Sequence variants of an antibody Fv designed against ClpS

The target is the ATP-dependent Clp protease adapter protein ClpS from Paracoccaceae.

Target sequence: MTAHWTMAADTPEDEGDFGVALDSRPKTKRPPLYKVLILNDDYTPMEFVIMVLERFFGLTHQESFELMLTVHKKGLAVVGVYSREIAETKVAQVLDMAQRHEHPLQCTMEKE

Starting Fv, numbered sequentially along each chain: VH: QVQLVQSGAEVKKPGSSVKVSCKASGYTFTRHAIHWVRQAPGQGLEWMGIIYAVFGRAYYNQRFKGRVTITADESTSTAYMELSSLRSEDTAVYYCARPKGGYIPLAYWGQGTLVTVSS VL: DIVMTQTPLSLSVTPGQPASISCRSSQSLVLDEDDTFLHWYLQKPGQSPQLLIYKASNRASGVPDRFSGSGSGTDFTLKISRVEAEDVGVYYCMQTLQEPFTFGQGTKLEIK

In silico complex, binder last:
């Protein structure tokens, strides 16, 4: 099970020569974010894509319809940006739902 | 064979409600949405709304929102459309329909249900 | 709402002659390049509508090749190269680019 991240501002850089918090400002590296993408296909019903977007990505009905059209037009669309663990969960949820209802809908993620 | 079989004709008084059923067969019910379309006598076709049975969520043409309720029962593979506060202008044939898949629109239609609203 | 306007509203055709039906939308139905969300239906007397043409020019399964669709943007045409007695009924265009989905008012085709 992948743990959910919490970002923290805590990166001492160059705790330098005088042994103390030299340049003690924390340098926080935020965890990398991942884009979740939905891919177009000619078989998954458009209504199913809309429902997936509403259910798993929290979009309104209108937003989901428009994003579904974007997926169709451009071949894919970014549907959200998340921490790695959350993005993996979203991808798995979409693929599981599509498989259970026998649709070929594909969902993937890539580093932002 | 994909089939959509609707309930029989109904005669209703103004102010009442009607509930039309649409039993689907020949496919896995939750794979496709069911749409509802009506046709007043001598008139054109009017899209009323849609339900995707897997989530039980329905969406409506705004002109019917508040009077129409679309539901589905996965265990019987049946969709329902209920129209309340009936008026004489609601006299129409009511159809359920299903898209073929992908972006191919409503390809399978029920036989239609005549609802007559008269005093 | 996208308004769909058909012309003519009625036409009477000698068997074996061509027929042409026009549909105009209040906004473009083109999503991209060749992806147009305009469809044609035939409702024969006493029957439910049947899909003839989807996405402007694609014949649905089982539809004779004398039916063809064309057009782009806001102007669309359904042609029947040689009208037969079985073609009698009301023809509707429909758009699925935007909810609510909307139909033209219909064109009644009769044999004279």
């Amino acid at each position: 099970m992948t743990a959910h991240w919490t970002m923290a501002a805590d990166t001492p850089e160059d705790e330098g020569d005088f042994g103390v918090a030299l340049d003690s400002r924390p340098k926080t590296k935020r965890p990398p974010l991942y884009k979740v993408l939905i891919l177009n296909d000619d078989y998954t019903p458009m209504e199913f894509v809309i429902m997936v977007l509403e259910r798993f990505f929290g979009l309104t009905h209108q937003e989901s319809f428009e994003l579904m059209l974007t997926v169709h037009k451009k071949g894919l669309a970014v549907v959200g940006v998340y921490s790695r663990e959350i993005a993996e969960t979203k991808v798995a949820q979409v693929l599981d739902m599509a498989q259970r209802h026998e649709h070929p809908l594909q969902c993937t993620m890539e580093k932002e | 064979q994909v089939q959509l079989v609707q309930s029989g004709a109904e005669v209703k008084k103004p102010g009442s409600s009607v509930k039309v059923s649409c039993k689907a067969s020949g496919y896995t019910f939750t794979r496709h949405a069911i749409h509802w379309v009506r046709q007043a006598p001598g008139q054109g076709l009017e899209w009323m709304g849609i339900i995707y049975a897997v989530f039980g969520r329905a969406y409506y043409n705004q002109r019917f929102k508040g009077r129409v309720t679309i539901t589905a029962d996965e265990s019987t593979s049946t969709a329902y459309m209920e129209l309340s506060s009936l008026r004489s202008e609601d006299t129409a044939v009511y159809y359920c329909a299903r898209p073929k898949g992908g972006y191919i629109p409503l390809a399978y239609w029920g036989q239609g249900t005549l609802v007559t609203v008269s005093s | 709402d996208i308004v769909m306007t058909q012309t003519p509203l009625s036409l009477s055709v000698t068997p074996g002659q061509p027929a042409s039906i026009s549909c105009r939308s209040s906004q473009s139905l083109v999503l991209d390049e060749d992806d147009t969300f305009l469809h044609w239906y035939l409702q024969k007397p006493g029957q439910s509508p049947q899909l003839l043409i989807y996405k402007a020019s694609n014949r649905a399964s089982g539809v004779p090749d004398r039916f063809s669709g064309s057009g782009s943007g806001t102007d669309f045409t359904l042609k029947i190269s040689r009208v037969e007695a079985e073609d009698v009924g009301v023809y509707y265009c429909m758009q699925t680019l935007q909810e609510p989905f909307t139909f033209g008012q219909g064109t009644k085709l009769e044999i004279k």

All structures are computed models, and the effects on binding are estimates drawn from them that have not been tested by experiment.

Variant 1. The starting Fv, which serves as the first working design, receives heavy Arg31→Tyr/Phe55→Asn. Arg31, in CDR-H1, forms a salt bridge with target Glu102 and hydrogen bonds along target residues His101 to His103, while Phe55, in CDR-H2, lies against target Met51, Arg55 and Met97. The variant comes out far behind in the prediction and is dropped. It cannot be placed reliably on ClpS, so its contacts are unknown. Losing a charged anchor and a nonpolar contact together may be responsible, but the two effects cannot be separated.

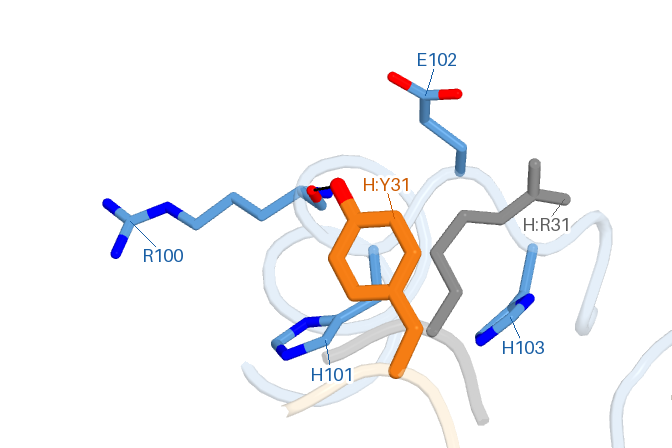
Heavy Arg31→Tyr beside target Arg100, His101, Glu102 and His103, with the old side chain in gray, the new one in orange and target residues in blue. Dashes in these pictures mark polar contacts in a single prediction; the text counts only contacts that most of the models share.

Variant 2. Heavy Thr28→Asn/Phe55→Glu alters a CDR-H1 threonine with no persistent target contact, along with the phenylalanine that covers target Met51, Arg55 and Met97. The pair is expected to enhance affinity and enters the working design. Glu55 still rests on target Met51 and Arg55 and adds a salt bridge to the latter, whereas Asn28 only grazes target Glu102. Heavy Thr30 gains packing against target His101, and heavy Arg57 leaves target Met51. The new charge pair is a plausible cause, although neither mutation is tested alone.

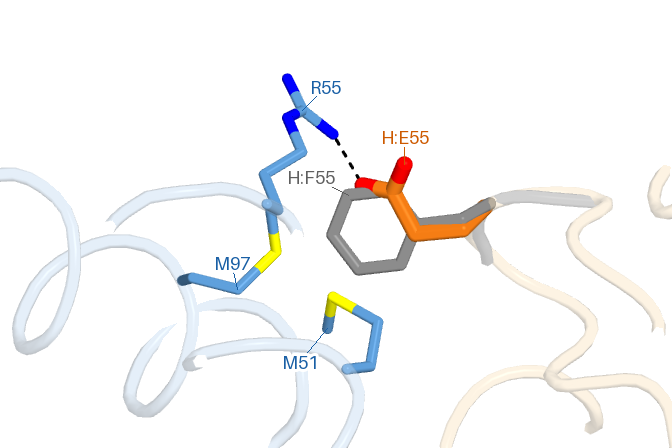
Heavy Phe55→Glu with target Met51, Arg55 and Met97.

Variant 3. Light Asp35→Tyr replaces a CDR-L1 residue that sits against target His72 and hydrogen bonds to it. A large reduction in affinity is predicted, and Asp35 stays. The model yields no dependable bound arrangement. The space beside target His72 may suit a short polar group and be too tight for an aromatic ring.

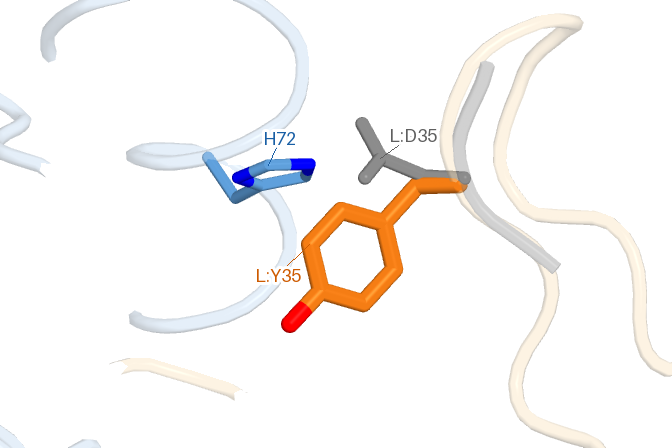
Light Asp35→Tyr with target His72.

Variant 4. Heavy Glu55→Tyr/light Phe101→Tyr changes the salt-bridge partner of target Arg55 and a CDR-L3 ring that contacts target Phe65. This combination falls behind the working design in the prediction and is set aside. Both tyrosines preserve the earlier packing, and heavy Tyr55 hydrogen bonds to target Glu54, but the salt bridge is gone. Heavy Thr30 and Arg31 also lose some contacts with target His101 to His103. The new hydrogen bond probably fails to make up for these losses, though the light mutation may contribute.

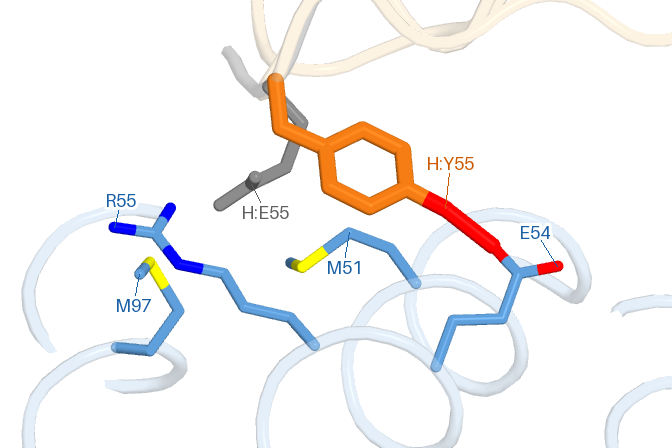
Heavy Glu55→Tyr with target Met51, Glu54, Arg55 and Met97.

Variant 5. Heavy His32→Tyr affects a CDR-H1 residue in marginal contact with target Pro45 and Glu47. The variant comes out ahead in the prediction and becomes the working design. Tyr32 settles against target Pro45, and heavy Ile50 makes contact with target Glu47. Aromatic rings pair well with proline, and the larger ring likely fills space that histidine leaves open.

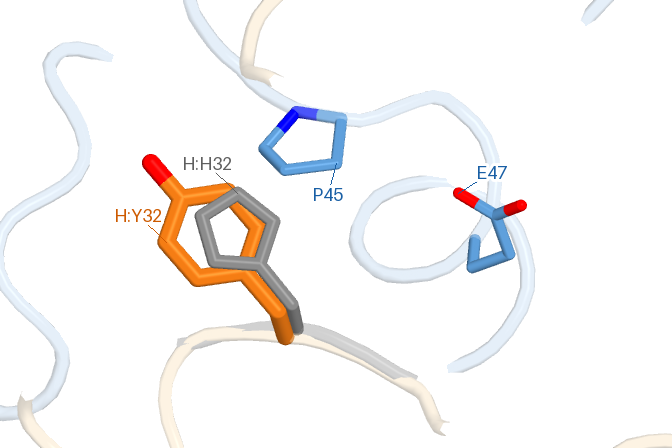
Heavy His32→Tyr with target Pro45 and Glu47.

Variant 6. Heavy His35→Glu replaces a CDR-H1 histidine that hydrogen bonds to target Glu47. Predicted affinity drops sharply, so the histidine is retained. Glu35 brings its carboxylate close to that of target Glu47, which presumably turns a favorable polar contact into repulsion.

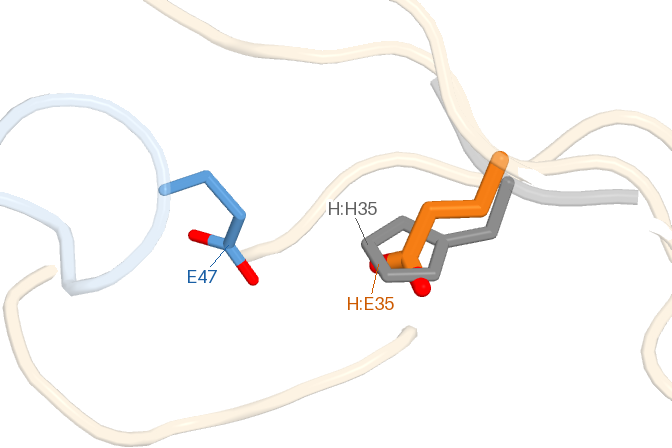
Heavy His35→Glu with target Glu47.

Variant 7. Heavy Glu55→Val exchanges the glutamate that touches target Met51 and pairs with target Arg55. The mutation is expected to reduce affinity and is not kept. Valine reaches both target residues but cannot form the salt bridge. Because this is a single mutation, it supports the inference that negative charge is what matters here.

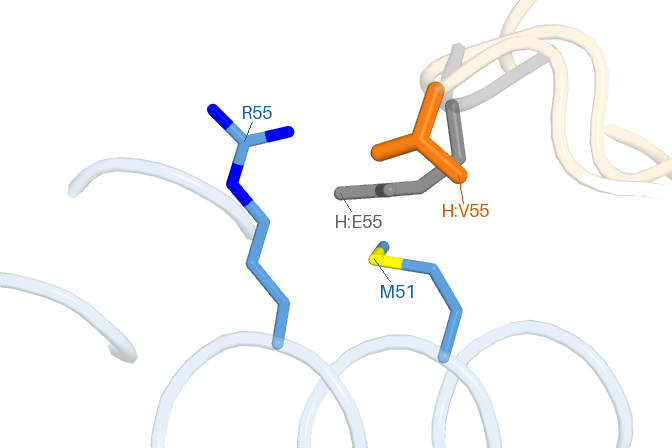
Heavy Glu55→Val with target Met51 and Arg55.

Variant 8. Light Gln98→Tyr alters a CDR-L3 residue that only brushes target Phe65. The prediction is essentially unchanged, and the working design keeps Gln98. Tyr98 makes no consistent contact with ClpS, suggesting that this side chain contributes little to the interface.

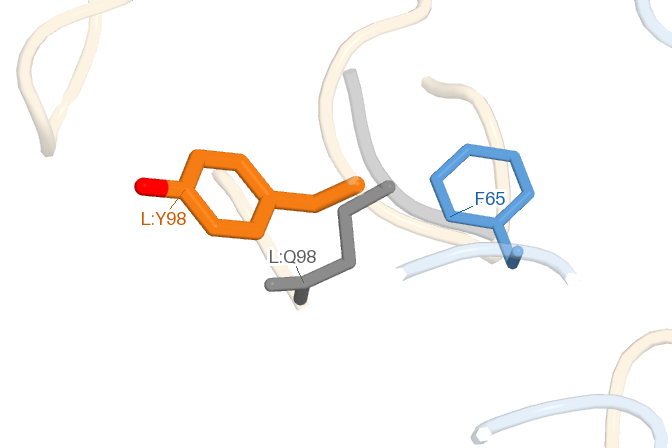
Light Gln98→Tyr with target Phe65.

Variant 9. Light Leu31→Phe enlarges a CDR-L1 side chain nestled against target Leu69, His72 and Lys73. It comes out behind in the prediction and is discarded. The ring still meets target Leu69 and Lys73 but trades His72 for Thr70, and light Leu97 loses its contact with target Leu69. The extra bulk appears to disturb the fit along this target helix.

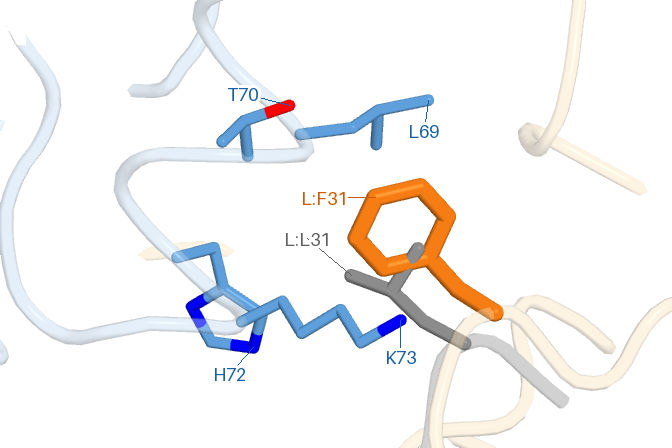
Light Leu31→Phe with target Leu69, Thr70, His72 and Lys73.

Variant 10. Heavy Tyr59→Leu replaces a CDR-H2 tyrosine that hydrogen bonds to target Glu54 and leans on target His61. Expected affinity stays about the same, and Tyr59 remains. Leucine maintains the contact with target His61 without the hydrogen bond, which therefore seems to add little.

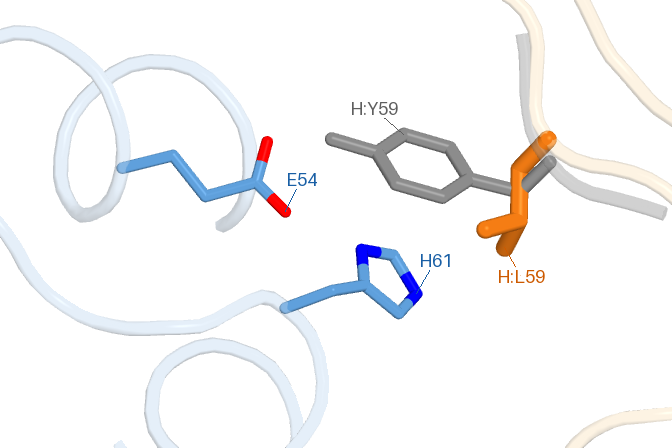
Heavy Tyr59→Leu with target Glu54 and His61.

Variant 11. Heavy Pro99→Val changes a CDR-H3 proline lying against target Glu47. The mutation is expected to enhance affinity and is carried forward. Val99 itself only skims target Pro45 and Glu47, so its own contacts do not explain the gain. Elsewhere, the heavy Ala33 backbone gains a hydrogen bond to target Glu47, heavy Tyr103 gains one to target Asn40 while leaving Met68, and light Phe37 reaches target Met46. Removing proline's backbone constraint may let the surrounding loops seat better.

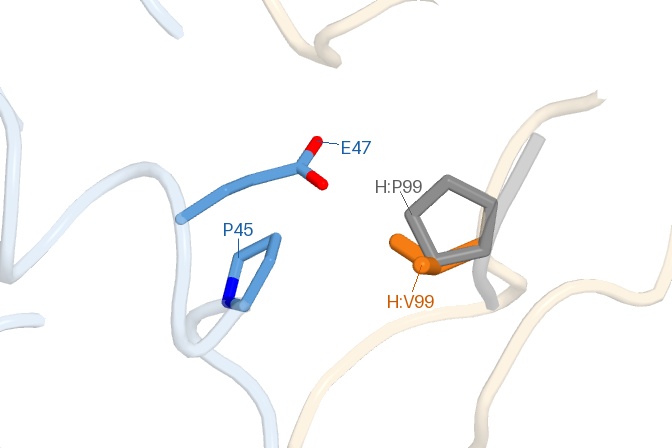
Heavy Pro99→Val with target Pro45 and Glu47.

Variant 12. Light Leu31→Val shortens the side chain that spans target Leu69, His72 and Lys73. The variant is roughly level with the working design in the prediction, and Leu31 is kept. Valine touches only target His72. Since phenylalanine loses that contact and fares worse, a compact fit against this histidine may matter more than broad coverage.

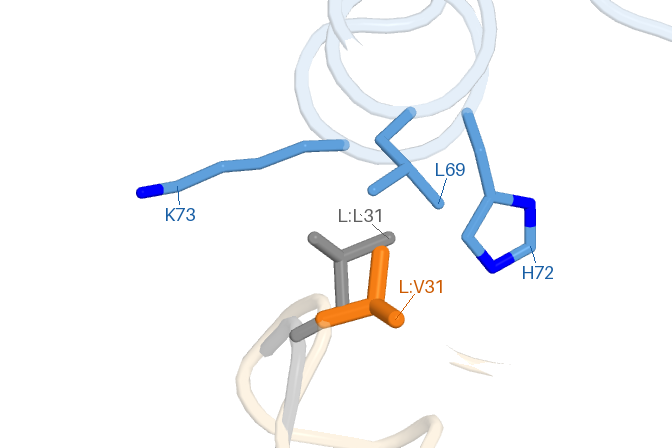
Light Leu31→Val with target Leu69, His72 and Lys73.

Variant 13. Heavy Glu55→Asp trims one methylene from the acid that lies along target Met51 and Arg55. No appreciable change in affinity is predicted, and Glu55 stays. Aspartate gives up that packing but holds the salt bridge to target Arg55. Heavy Tyr52 gains contact with target His61, while heavy Thr30 loses its packing against target His101. Charge thus seems more important than length at heavy position 55.

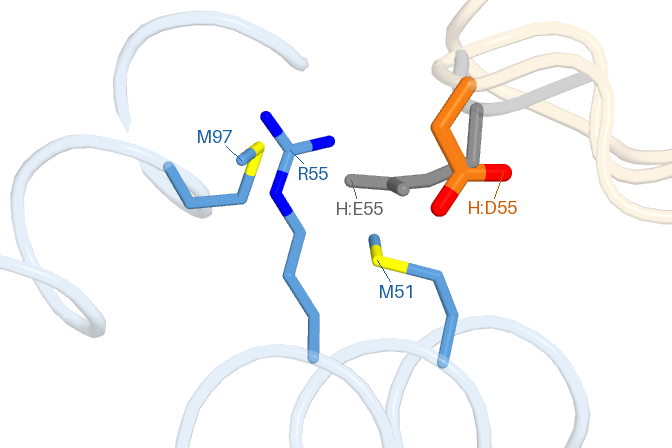
Heavy Glu55→Asp with target Met51, Arg55 and Met97.

Variant 14. Light Asp35→Ser substitutes a neutral residue for the aspartate hydrogen bonded to target His72. It comes out neither ahead nor behind in the prediction and is not adopted. Serine reproduces both the hydrogen bond and the packing. Taken with the tyrosine result, this suggests that the site needs a small polar residue, with charge optional.

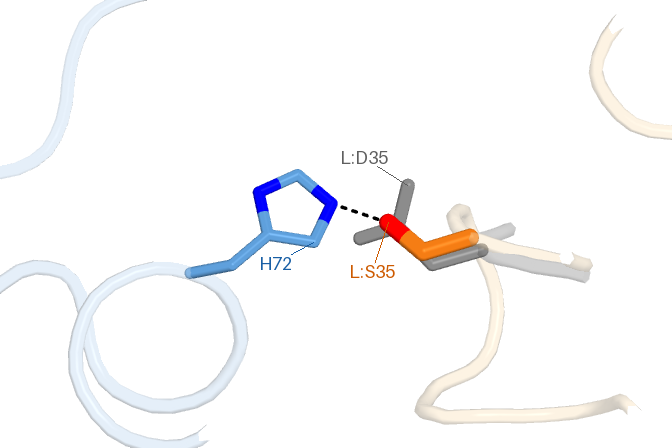
Light Asp35→Ser with target His72.

Variant 15. Heavy Thr30→Ala alters a CDR-H1 threonine that touches and hydrogen bonds to target His101. Predicted affinity is comparable, leaving the working design as it is. Ala30 bonds to the same histidine through its backbone, and heavy Tyr52 picks up target Phe48. These contacts may be why the threonine side chain is dispensable.

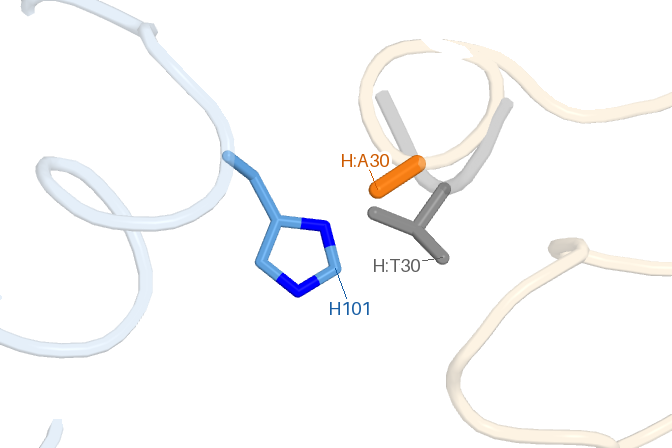
Heavy Thr30→Ala with target His101.

The best design overall is variant 11, which carries heavy Thr28→Asn/His32→Tyr/Phe55→Glu/Pro99→Val and an unchanged light chain. It comes out far ahead of the starting Fv in the prediction, and its interface is modeled with confidence.

Final sequence: VH: QVQLVQSGAEVKKPGSSVKVSCKASGYNFTRYAIHWVRQAPGQGLEWMGIIYAVEGRAYYNQRFKGRVTITADESTSTAYMELSSLRSEDTAVYYCARVKGGYIPLAYWGQGTLVTVSS VL: DIVMTQTPLSLSVTPGQPASISCRSSQSLVLDEDDTFLHWYLQKPGQSPQLLIYKASNRASGVPDRFSGSGSGTDFTLKISRVEAEDVGVYYCMQTLQEPFTFGQGTKLEIK

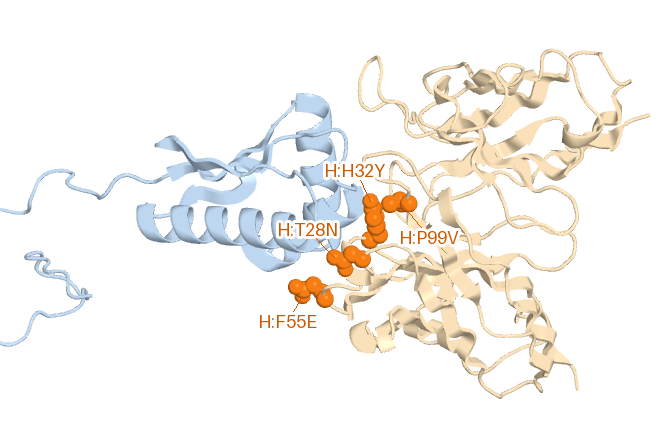
The whole final complex, with ClpS in pale blue, the Fv in pale orange and the side chains that differ from the start as orange spheres.

On the heavy chain, the predictions favor an acid at position 55 facing target Arg55, tyrosine at 32 against target Pro45, a hydrogen-bonding histidine at 35 beside target Glu47, and valine over proline at 99. The modeled interface also rests on heavy Arg31 pairing with target Glu102, the heavy Gly102 backbone bonding to target Tyr43 and Met46, and heavy Tyr103 and light Phe37 covering target Met46 and His72, although none of these is varied alone. Around target His72, the light chain does best with a modest aliphatic residue at 31 and a small hydrogen-bonding one at 35. Heavy positions 30 and 59 and light position 98 tolerate the replacements tried. The predictions argue against placing an acid at heavy 35, removing the charge at heavy 55, or introducing aromatic bulk at light 31 or 35.